# An antibody Fv against a Nostoc SDR family oxidoreductase

This site posed a problem of mixed chemistry: greasy helix and strand surfaces lay beside loops carrying aromatic, acidic and basic side chains. An antibody had to cover the nonpolar patches without stranding charges or backbone groups away from water. The target was an SDR family NAD(P)-dependent oxidoreductase from Nostoc, possibly just one domain of it. Every structure and binding effect described here was computed, and none was measured.

Target sequence: MNYDIKDKTILVTGANRGIGKAIVESFIEHGATKVYAAVRQINSVSSLVEQYGDQVVPIQVDLGDPQSIVAAAQNAPDVQIVVMQEFFKPELP

Starting design: VH: QVQLQQPGAELVMPGASVKLSCKASGYTFDLSVIHWVKQRPGEGLEWIGEIFPLFGITNDNQKFKGKATLTVDKSSSTAYMQLSSLTSEDSAVYYCARQNLLLNSDGNEDYWGQGTSVTVSS VL: DIQMTQSPSSLSASLGGKVTITCKASQDIYNLLAWYQHKPGKGPRLLIHYASYLQPGIPSRFSGSGSGRDYSFSISNLEPVDIATYYCLQAEDGPTFGAGTKLELK

The predicted pose of the binder on its target:
Amino acid sequence: MNYDIKDKTILVTGANRGIGKAIVESFIEHGATKVYAAVRQINSVSSLVEQYGDQVVPIQVDLGDPQSIVAAAQNAPDVQIVVMQEFFKPELP
Amino acid sequence: QVQLQQPGAELVMPGASVKLSCKASGYTFDLSVIHWVKQRPGEGLEWIGEIFPLFGITNDNQKFKGKATLTVDKSSSTAYMQLSSLTSEDSAVYYCARQNLLLNSDGNEDYWGQGTSVTVSS
Amino acid sequence: DIQMTQSPSSLSASLGGKVTITCKASQDIYNLLAWYQHKPGKGPRLLIHYASYLQPGIPSRFSGSGSGRDYSFSISNLEPVDIATYYCLQAEDGPTFGAGTKLELK
């Protein structure tokens, strides 16, 4: 194992579908303190919130607007790792 | 420097299996998704699937279920795709591509291997 | 399954000219669209992501636009180095490439 996610606060985009949901579940199960689930519709991750409680924090982002993703990361100063599961990423300021 | 190294060619028999490798260097392997893409001669690009190496989590194109199996060996930073029950339809160039998941890292660029040319003999 | 219809399949254009390629998605992809350049013997090269954002290091003569289902990609001031096949890729749900557009110079 080359990377330690234990006790980290992580933001994951696209957390309601595809590989992103499985990534959120796996981060929590491997010791992440908290995962911000960045999605278009907050209720799309209600099952994750039901299962993991306060360890999953839904946040609304427009995944097709890179500035929305950057703003979400900037407004969550406790985030240590940003995981974007989309095939490409925004440029950071 | 990010690099994805793939063997140049594989010649295989119909009905057999082949395991294609994609050796990564120059980045944090565990937190980058590896994608696999197929291109038949004279045709376009087709997405096969993806794997998240940290946990071995995959997401596969339904068209390739039962055909392609994605795995990783984290200790050697190598992604693998096994193609089973080979036919002439599987003769193609197969690319691996890295998608960096970390927003705040250098190397935000996607990187592609040079491709492995698989030829299924008649 | 999101299908991408890319047009045209081939183009012939003059040096210094401008070409435009389009991709139409079977459903809204919310600007999660990329444009790739592919030359024989090399891996594909990302040019544009988020429909209109130019990848660092890519010349400004490449551009992209669109929203919803309808997206366009243009190259102005064509150079010999631009001879390649170009693909769109949607990244909304299970990535799908367009069929490609082969660019040739007259």
């Amino acid at each position: 194992m080359n990377y330690d996610i234990k006790d980290k606060t992580i933001l994951v985009t696209g957390a309601n579908r595809g590989i992103g949901k499985a990534i959120v579940e796996s981060f929590i199960e491997h010791g992440a303190t908290k995962v911000y689930a960045a999605v278009r519709q907050i209720n799309s991750v209600s099952s994750l919130v039901e299962q993991y409680g306060d360890q999953v924090v839904p946040i609304q982002v427009d995944l097709g607007d890179p500035q929305s993703i950057v703003a979400a990361a900037q407004n969550a100063p406790d985030v240590q790792i940003v995981v974007m599961q989309e095939f490409f990423k925004p440029e950071l300021p | 420097q990010v690099q994805l190294q793939q063997p140049g060619a594989e010649l295989v028999m119909p009905g057999a299996s082949v395991k294609l490798s994609c050796k990564a260097s120059g980045y944090t392997f565990d937190l980058s998704v590896i994608h696999w893409v197929k291109q038949r001669p004279g045709e376009g690009l087709e997405w096969i699937g993806e794997i998240f190496p940290l946990f071995g989590i995959t997401n596969d194109n339904q068209k390739f279920k039962g055909k392609a199996t994605l795995t990783v060996d984290k200790s050697s930073s190598t992604a693998y795709m096994q193609l089973s029950s080979l036919t002439s339809e599987d003769s193609a160039v197969y690319y691996c591509a890295r998608q960096n998941l970390l927003l705040n890292s250098d190397g935000n660029e996607d990187y592609w291997g040079q491709g492995t040319s698989v030829t299924v003999s008649s | 399954d999101i299908q991408m219809t890319q047009s045209p399949s081939s183009l012939s254009a003059s040096l210094g000219g401008k070409v435009t390629i389009t991709c139409k998605a079977s459903q809204d992809i919310y600007n999660l669209l990329a444009w790739y350049q592919h030359k024989p013997g090399k891996g594909p090269r990302l040019l544009i992501h988020y429909a209109s954002y130019l990848q660092p290091g890519i010349p400004s003569r490449f551009s992209g636009s669109g929203s919803g289902r309808d997206y366009s990609f243009s190259i102005s001031n064509l150079e010999p180095v631009d001879i390649a096949t170009y693909y769109c890729l949607q990244a909304e749900d299970g990535p799908t490439f367009g069929a490609g557009t082969k660019l040739e110079l007259k």

Binder residues are marked HC (heavy chain) or LC (light chain), and unmarked residues belong to the target. Numbering is sequential along each chain and follows no antibody scheme. Each candidate was built from and compared with the working design, the best one up to that point.

## Around the target's C-terminal loop

The first candidate combined HC asparagine 59 to isoleucine, HC aspartate 110 to asparagine and LC histidine 49 to glutamine, and predicted binding was essentially unchanged. HC Ile59 settled against Gly18 and Ile19, but HC Ile57 lost Ile19, while HC Asn110 made no lasting contact. In the framework, LC Gln49 preserved the histidine's packing on Phe88 and its hydrogen bond to the Lys89 backbone. The starting design remained the working design.

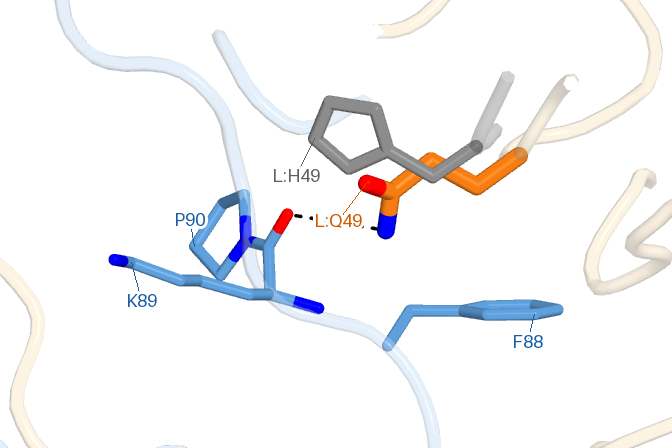
LC histidine 49 to glutamine beside Phe88, Lys89 and Pro90, with the old side chain gray, the new one orange and target residues blue. The close-ups each come from a single predicted structure, whose polar contacts are dashed; some don't hold up in repeat predictions, and the text doesn't count them.

HC serine 105 to arginine, HC glutamate 109 to asparagine and HC aspartate 110 to glutamine together gave a predicted gain. The first two CDR-H3 positions had lacked steady contacts; now HC Arg105 lay against Leu92 and HC Asn109 against Lys89. HC Gln110, like the aspartate, only grazed Phe87. The loop's wider reach or its loss of two negative charges may have helped, although no single mutation could be credited. All three entered the working design.

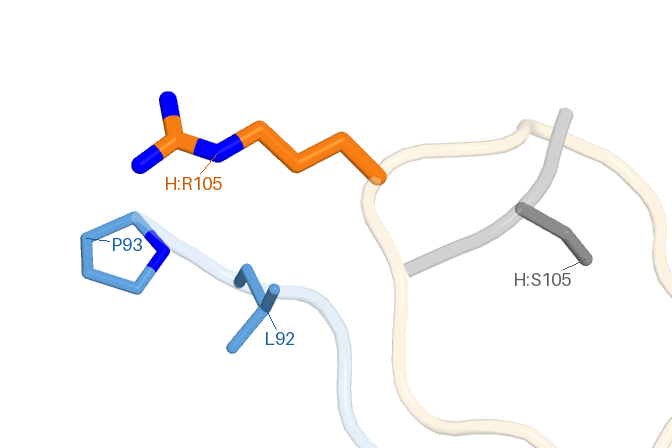
HC serine 105 to arginine near Leu92 and Pro93, with the old binder laid onto the new pose.

With HC leucine 103 to methionine, LC tyrosine 50 to aspartate and LC alanine 91 to glycine, predicted binding stayed about level. HC Met103 retained the backbone hydrogen bond to Val82 and exchanged Pro90 for Met84. LC Asp50 kept only Gly64 from the tyrosine's broad footprint, and LC Gly91 gave up packing on Phe87 and Phe88. New contacts elsewhere, including HC Trp112 with Phe87, may have compensated. The mutations were not retained.

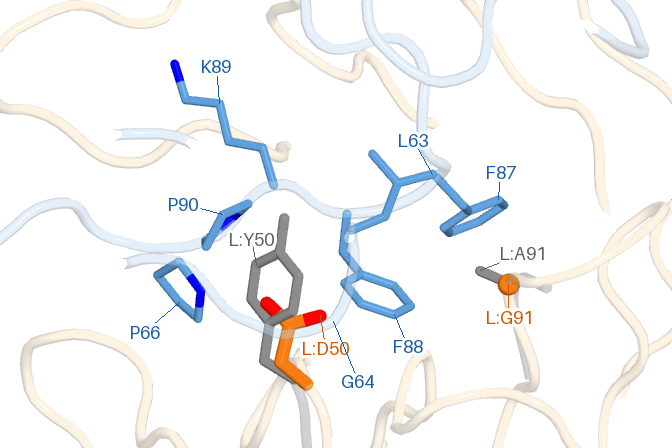
LC tyrosine 50 to aspartate and LC alanine 91 to glycine, with Gly64, Pro66, Phe87 and Phe88 among the target residues shown.

## The N-terminal face and its neighbors

A large predicted loss followed HC aspartate 30 to tyrosine, HC isoleucine 51 to tryptophan and LC tyrosine 30 to tryptophan. The contacts explained little of it. HC Tyr30 in CDR-H1 added Asn2 packing and a hydrogen bond to the Tyr3 backbone, and LC Trp30 still met Arg40. HC Trp51, like the isoleucine, scarcely reached Ile19, so its bulk might instead have strained the antibody itself. The candidate was discarded.

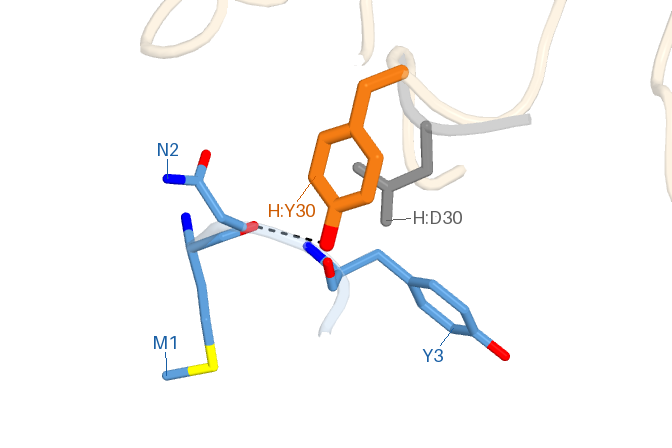
HC aspartate 30 to tyrosine beside Met1, Asn2 and Tyr3.

HC phenylalanine 55 to histidine, HC leucine 103 to phenylalanine and LC tyrosine 30 to threonine produced a predicted loss and were dropped. In CDR-H2, the phenylalanine had covered Ser26, Phe27 and His30, whereas the more polar histidine reached only Ala22. HC Phe103 still packed on Val82 but lost the backbone hydrogen bond to it. Either change could have outweighed the new hydrogen bond from LC Thr30 to Arg40.

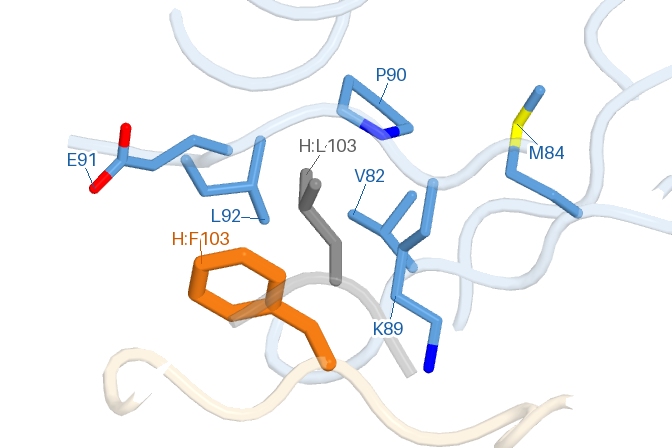
HC leucine 103 to phenylalanine among target residues including Val82, Lys89, Pro90 and Leu92.

The next candidate carried HC leucine 31 to glutamine, HC asparagine 109 to serine and LC tyrosine 53 to phenylalanine, and it registered a predicted loss. HC Leu31 had rested on Tyr3 and Phe27, but the glutamine merely brushed Tyr3, suggesting that an amide suited this aromatic patch poorly. The shorter HC Ser109 let go of Lys89, while LC Phe53 kept the Pro66 contact. The working design stood.

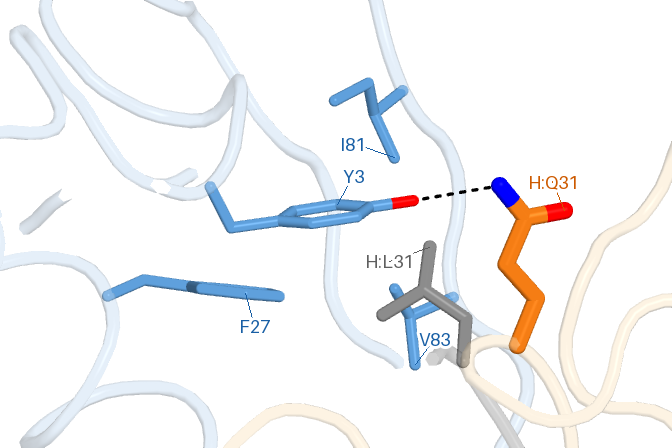
HC leucine 31 to glutamine near Tyr3, Phe27, Ile81 and Val83.

Pairing HC leucine 31 to methionine with HC glycine 107 to asparagine brought a predicted gain. Methionine, flexible and nonpolar, held Tyr3 where glutamine had not, though it too lost Phe27. HC Asn107 came just within reach of Glu91, where the glycine had had no steady partner. Since other contacts also disappeared, the gain had no evident source at the interface. Both mutations joined the working design.

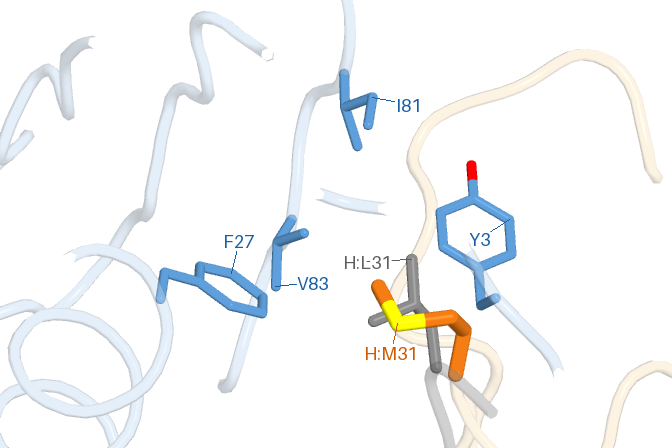
HC leucine 31 to methionine near Tyr3, Phe27, Ile81 and Val83.

## The Phe87–Phe88 patch and the heavy-chain rim

LC leucine 32 to arginine with LC alanine 91 to asparagine led to a predicted loss, and neither was kept. In CDR-L1, the arginine formed a salt bridge with Glu86, but it abandoned the leucine's packing on Phe88 and brought positive charge close to Arg17 and Arg40. That trade was plausibly unfavorable. In CDR-L3, LC Asn91 kept the alanine's Phe88 contact and added packing and a backbone hydrogen bond at Phe87.

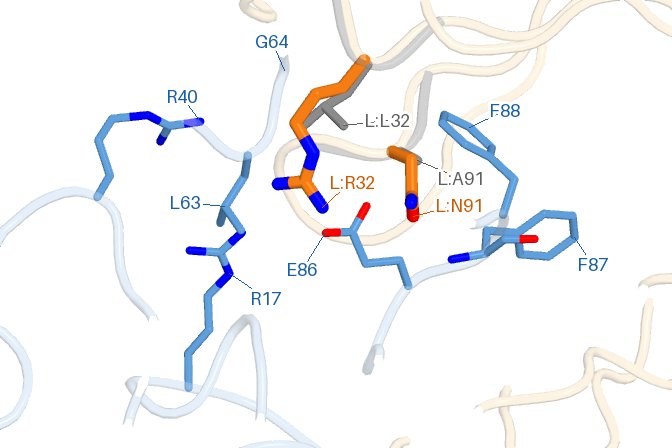
LC leucine 32 to arginine and LC alanine 91 to asparagine, with Arg17, Arg40, Glu86, Phe87 and Phe88 among the residues shown.

A predicted loss also resulted from HC phenylalanine 55 to methionine and HC leucine 102 to arginine. Methionine touched the same three helix residues as the ring had, though perhaps less snugly. HC Arg102 replaced packing on Tyr3 with a hydrogen bond and lost the backbone hydrogen bond to Lys89. HC Asp30 also lost its bond to the Tyr3 backbone. The pair was set aside.

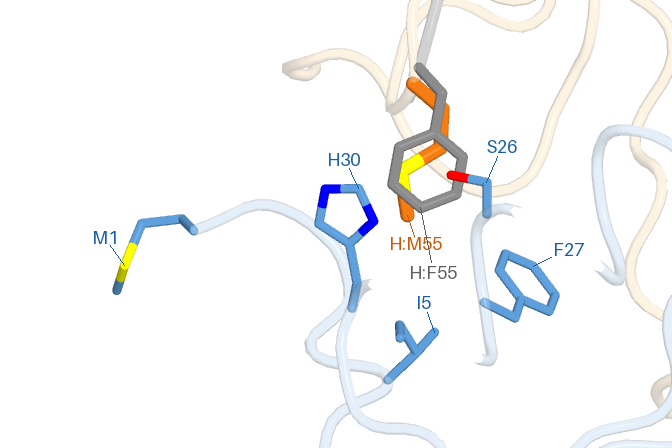
HC phenylalanine 55 to methionine against target residues including Ser26, Phe27 and His30.

HC aspartate 30 to threonine, LC glutamine 55 to glutamate and LC proline 95 to leucine amounted to a predicted loss and were not adopted. The aspartate had packed on Asn2 and bonded to the Tyr3 backbone, whereas the threonine bonded to the Met1 backbone. LC position 55 stayed off the target, and LC Leu95 preserved the Phe87 contact. CDR-H3 lost contacts with Lys89 and Pro90, which may have contributed.

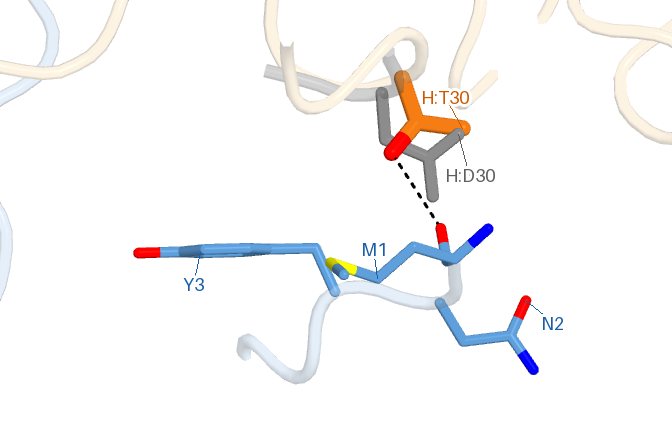
HC aspartate 30 to threonine beside Met1, Asn2 and Tyr3.

When HC aspartate 30 to threonine was joined by HC asparagine 104 to serine and LC alanine 91 to asparagine, the outcome was a predicted loss. HC Thr30 only skimmed the N-terminus, and HC Ser104 lost the asparagine's faint contacts with Lys89 and Leu92. LC Asn91 again bonded to the Phe87 backbone, but LC Leu32 left Phe88, possibly crowded by its larger neighbor. None was carried forward.

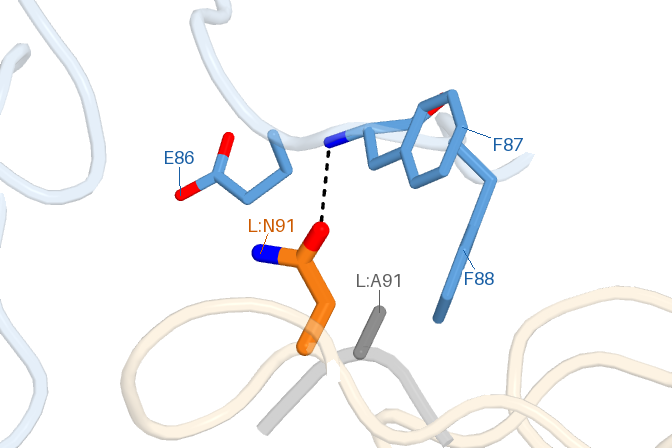
LC alanine 91 to asparagine beside Glu86, Phe87 and Phe88.

## The Val82 strand and the light-chain loops

HC leucine 103 to proline, LC proline 56 to asparagine and LC proline 95 to threonine yielded a predicted loss, leaving the working design in place. Proline has no backbone NH, and the hydrogen bond to Val82 vanished, along with packing on Met84 and Pro90. This fitted the earlier pattern, in which methionine kept the bond in a neutral candidate and phenylalanine lost it in a poorer one. However, LC Asn56 also drew back from Glu91 and LC Thr95 left Phe87.

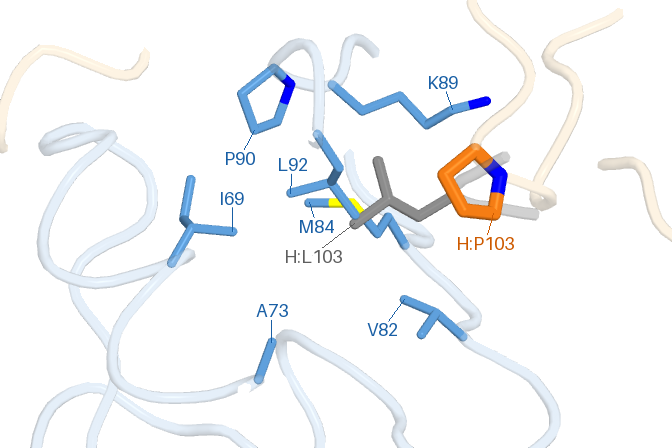
HC leucine 103 to proline among target residues including Val82, Met84, Pro90 and Leu92.

Little predicted change came from HC isoleucine 57 to proline, LC tyrosine 50 to threonine and LC proline 56 to glutamate. HC Pro57 kept Ala22 but lost Ile19 and Ile23, and LC Glu56 no longer touched Glu91. LC Thr50, like the earlier aspartate, held only Gly64, so the tyrosine seemed less important than its footprint implied. With no advantage predicted, the set was left out.

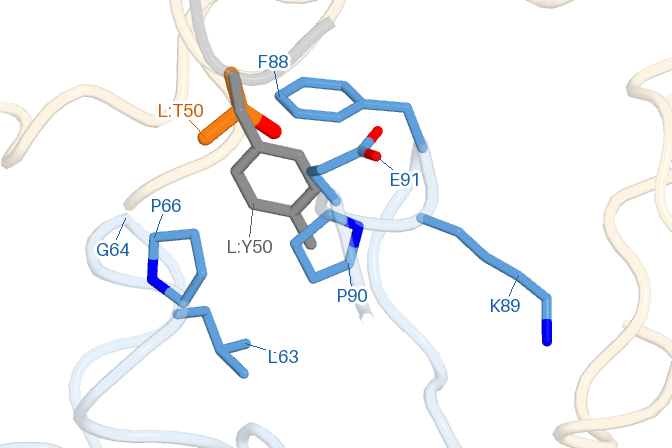
LC tyrosine 50 to threonine, with Gly64, Pro66, Phe88, Lys89 and Pro90 among the residues shown.

Combining HC aspartate 30 to threonine with LC leucine 32 to arginine caused a predicted loss. The threonine again lacked the aspartate's bond to Tyr3, and the arginine again traded Phe88 for Glu86 while approaching two target arginines. The recurring contacts made both mutations suspect without separating their effects, and both were dropped.

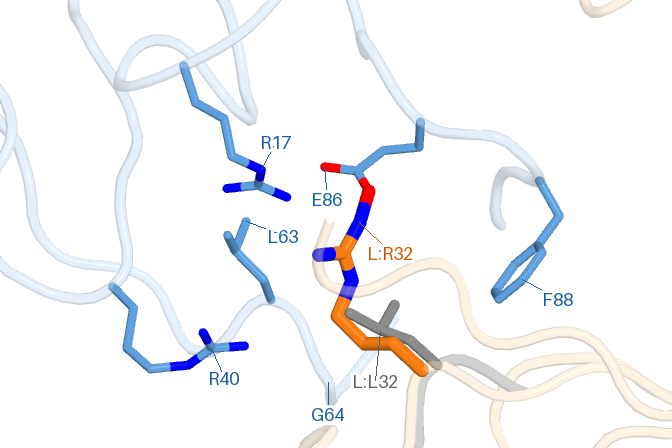
LC leucine 32 to arginine near target residues including Arg17, Arg40, Glu86 and Phe88.

HC asparagine 100 to tyrosine, LC leucine 32 to methionine and LC glutamate 92 to arginine returned a predicted loss and were not kept. LC Arg92 retained its backbone hydrogen bond to Arg17 but forfeited the glutamate's salt bridges to Arg17 and Arg40, a likely cost. LC Met32 shifted from Gly64 and Phe88 to Leu63 and Glu86, and HC Tyr100 hardly touched Lys89, on which the asparagine had packed.

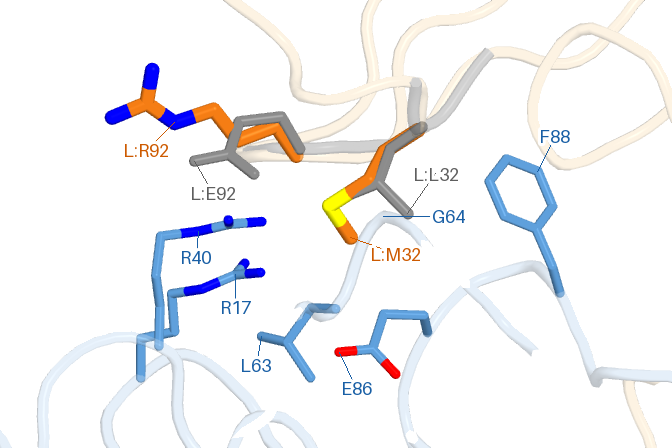
LC leucine 32 to methionine and LC glutamate 92 to arginine, with Arg17, Arg40, Glu86 and Phe88 among the residues shown.

## What the predictions favored at this site

The best design was the seventh candidate, carrying HC Met31, HC Arg105, HC Asn107, HC Asn109 and HC Gln110. It showed a large predicted gain over the start, and its interface was modelled with confidence.

Final design: VH: QVQLQQPGAELVMPGASVKLSCKASGYTFDMSVIHWVKQRPGEGLEWIGEIFPLFGITNDNQKFKGKATLTVDKSSSTAYMQLSSLTSEDSAVYYCARQNLLLNRDNNNQYWGQGTSVTVSS VL: DIQMTQSPSSLSASLGGKVTITCKASQDIYNLLAWYQHKPGKGPRLLIHYASYLQPGIPSRFSGSGSGRDYSFSISNLEPVDIATYYCLQAEDGPTFGAGTKLELK

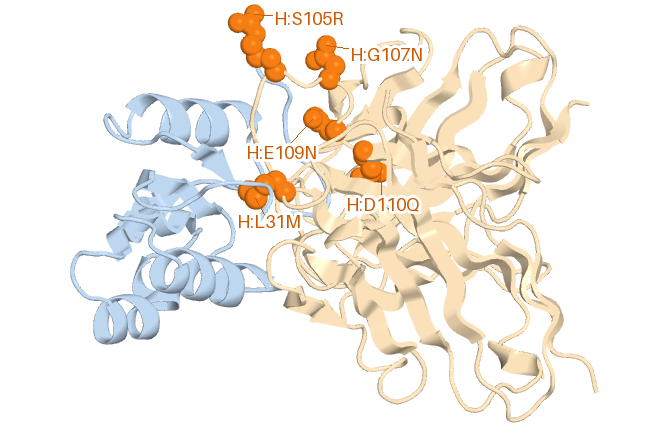
The whole final complex, with the target pale blue, the binder pale orange and side chains that differ from the start as orange spheres.

Because mutations were always grouped, preferences at individual positions remained inferences. The predictions favored nonpolar HC Leu101 and HC Leu103 pairing backbone to backbone with Met84 and Val82, with methionine tolerated at HC 103. Further along CDR-H3, they favored arginine at HC 105 and neutral amides at HC 109 and HC 110, which in the final model hydrogen-bonded to Pro93, Lys89 and Phe87, respectively.

Tyr3 was best served by nonpolar side chains at HC 31 and HC 102 and by aspartate at HC 30, and the helix around Phe27 by phenylalanine at HC 55. Phe88 suited LC Leu32 and a small residue at LC 91, while Arg17 and Arg40 suited acidic LC Glu92. LC Tyr50 appeared replaceable. The predictions argued against positive charge near those two arginines, against breaking the backbone pairing with Val82, against trading aromatic packing for polar contacts, and against adding bulky rings at HC 30, HC 51 and LC 30 together.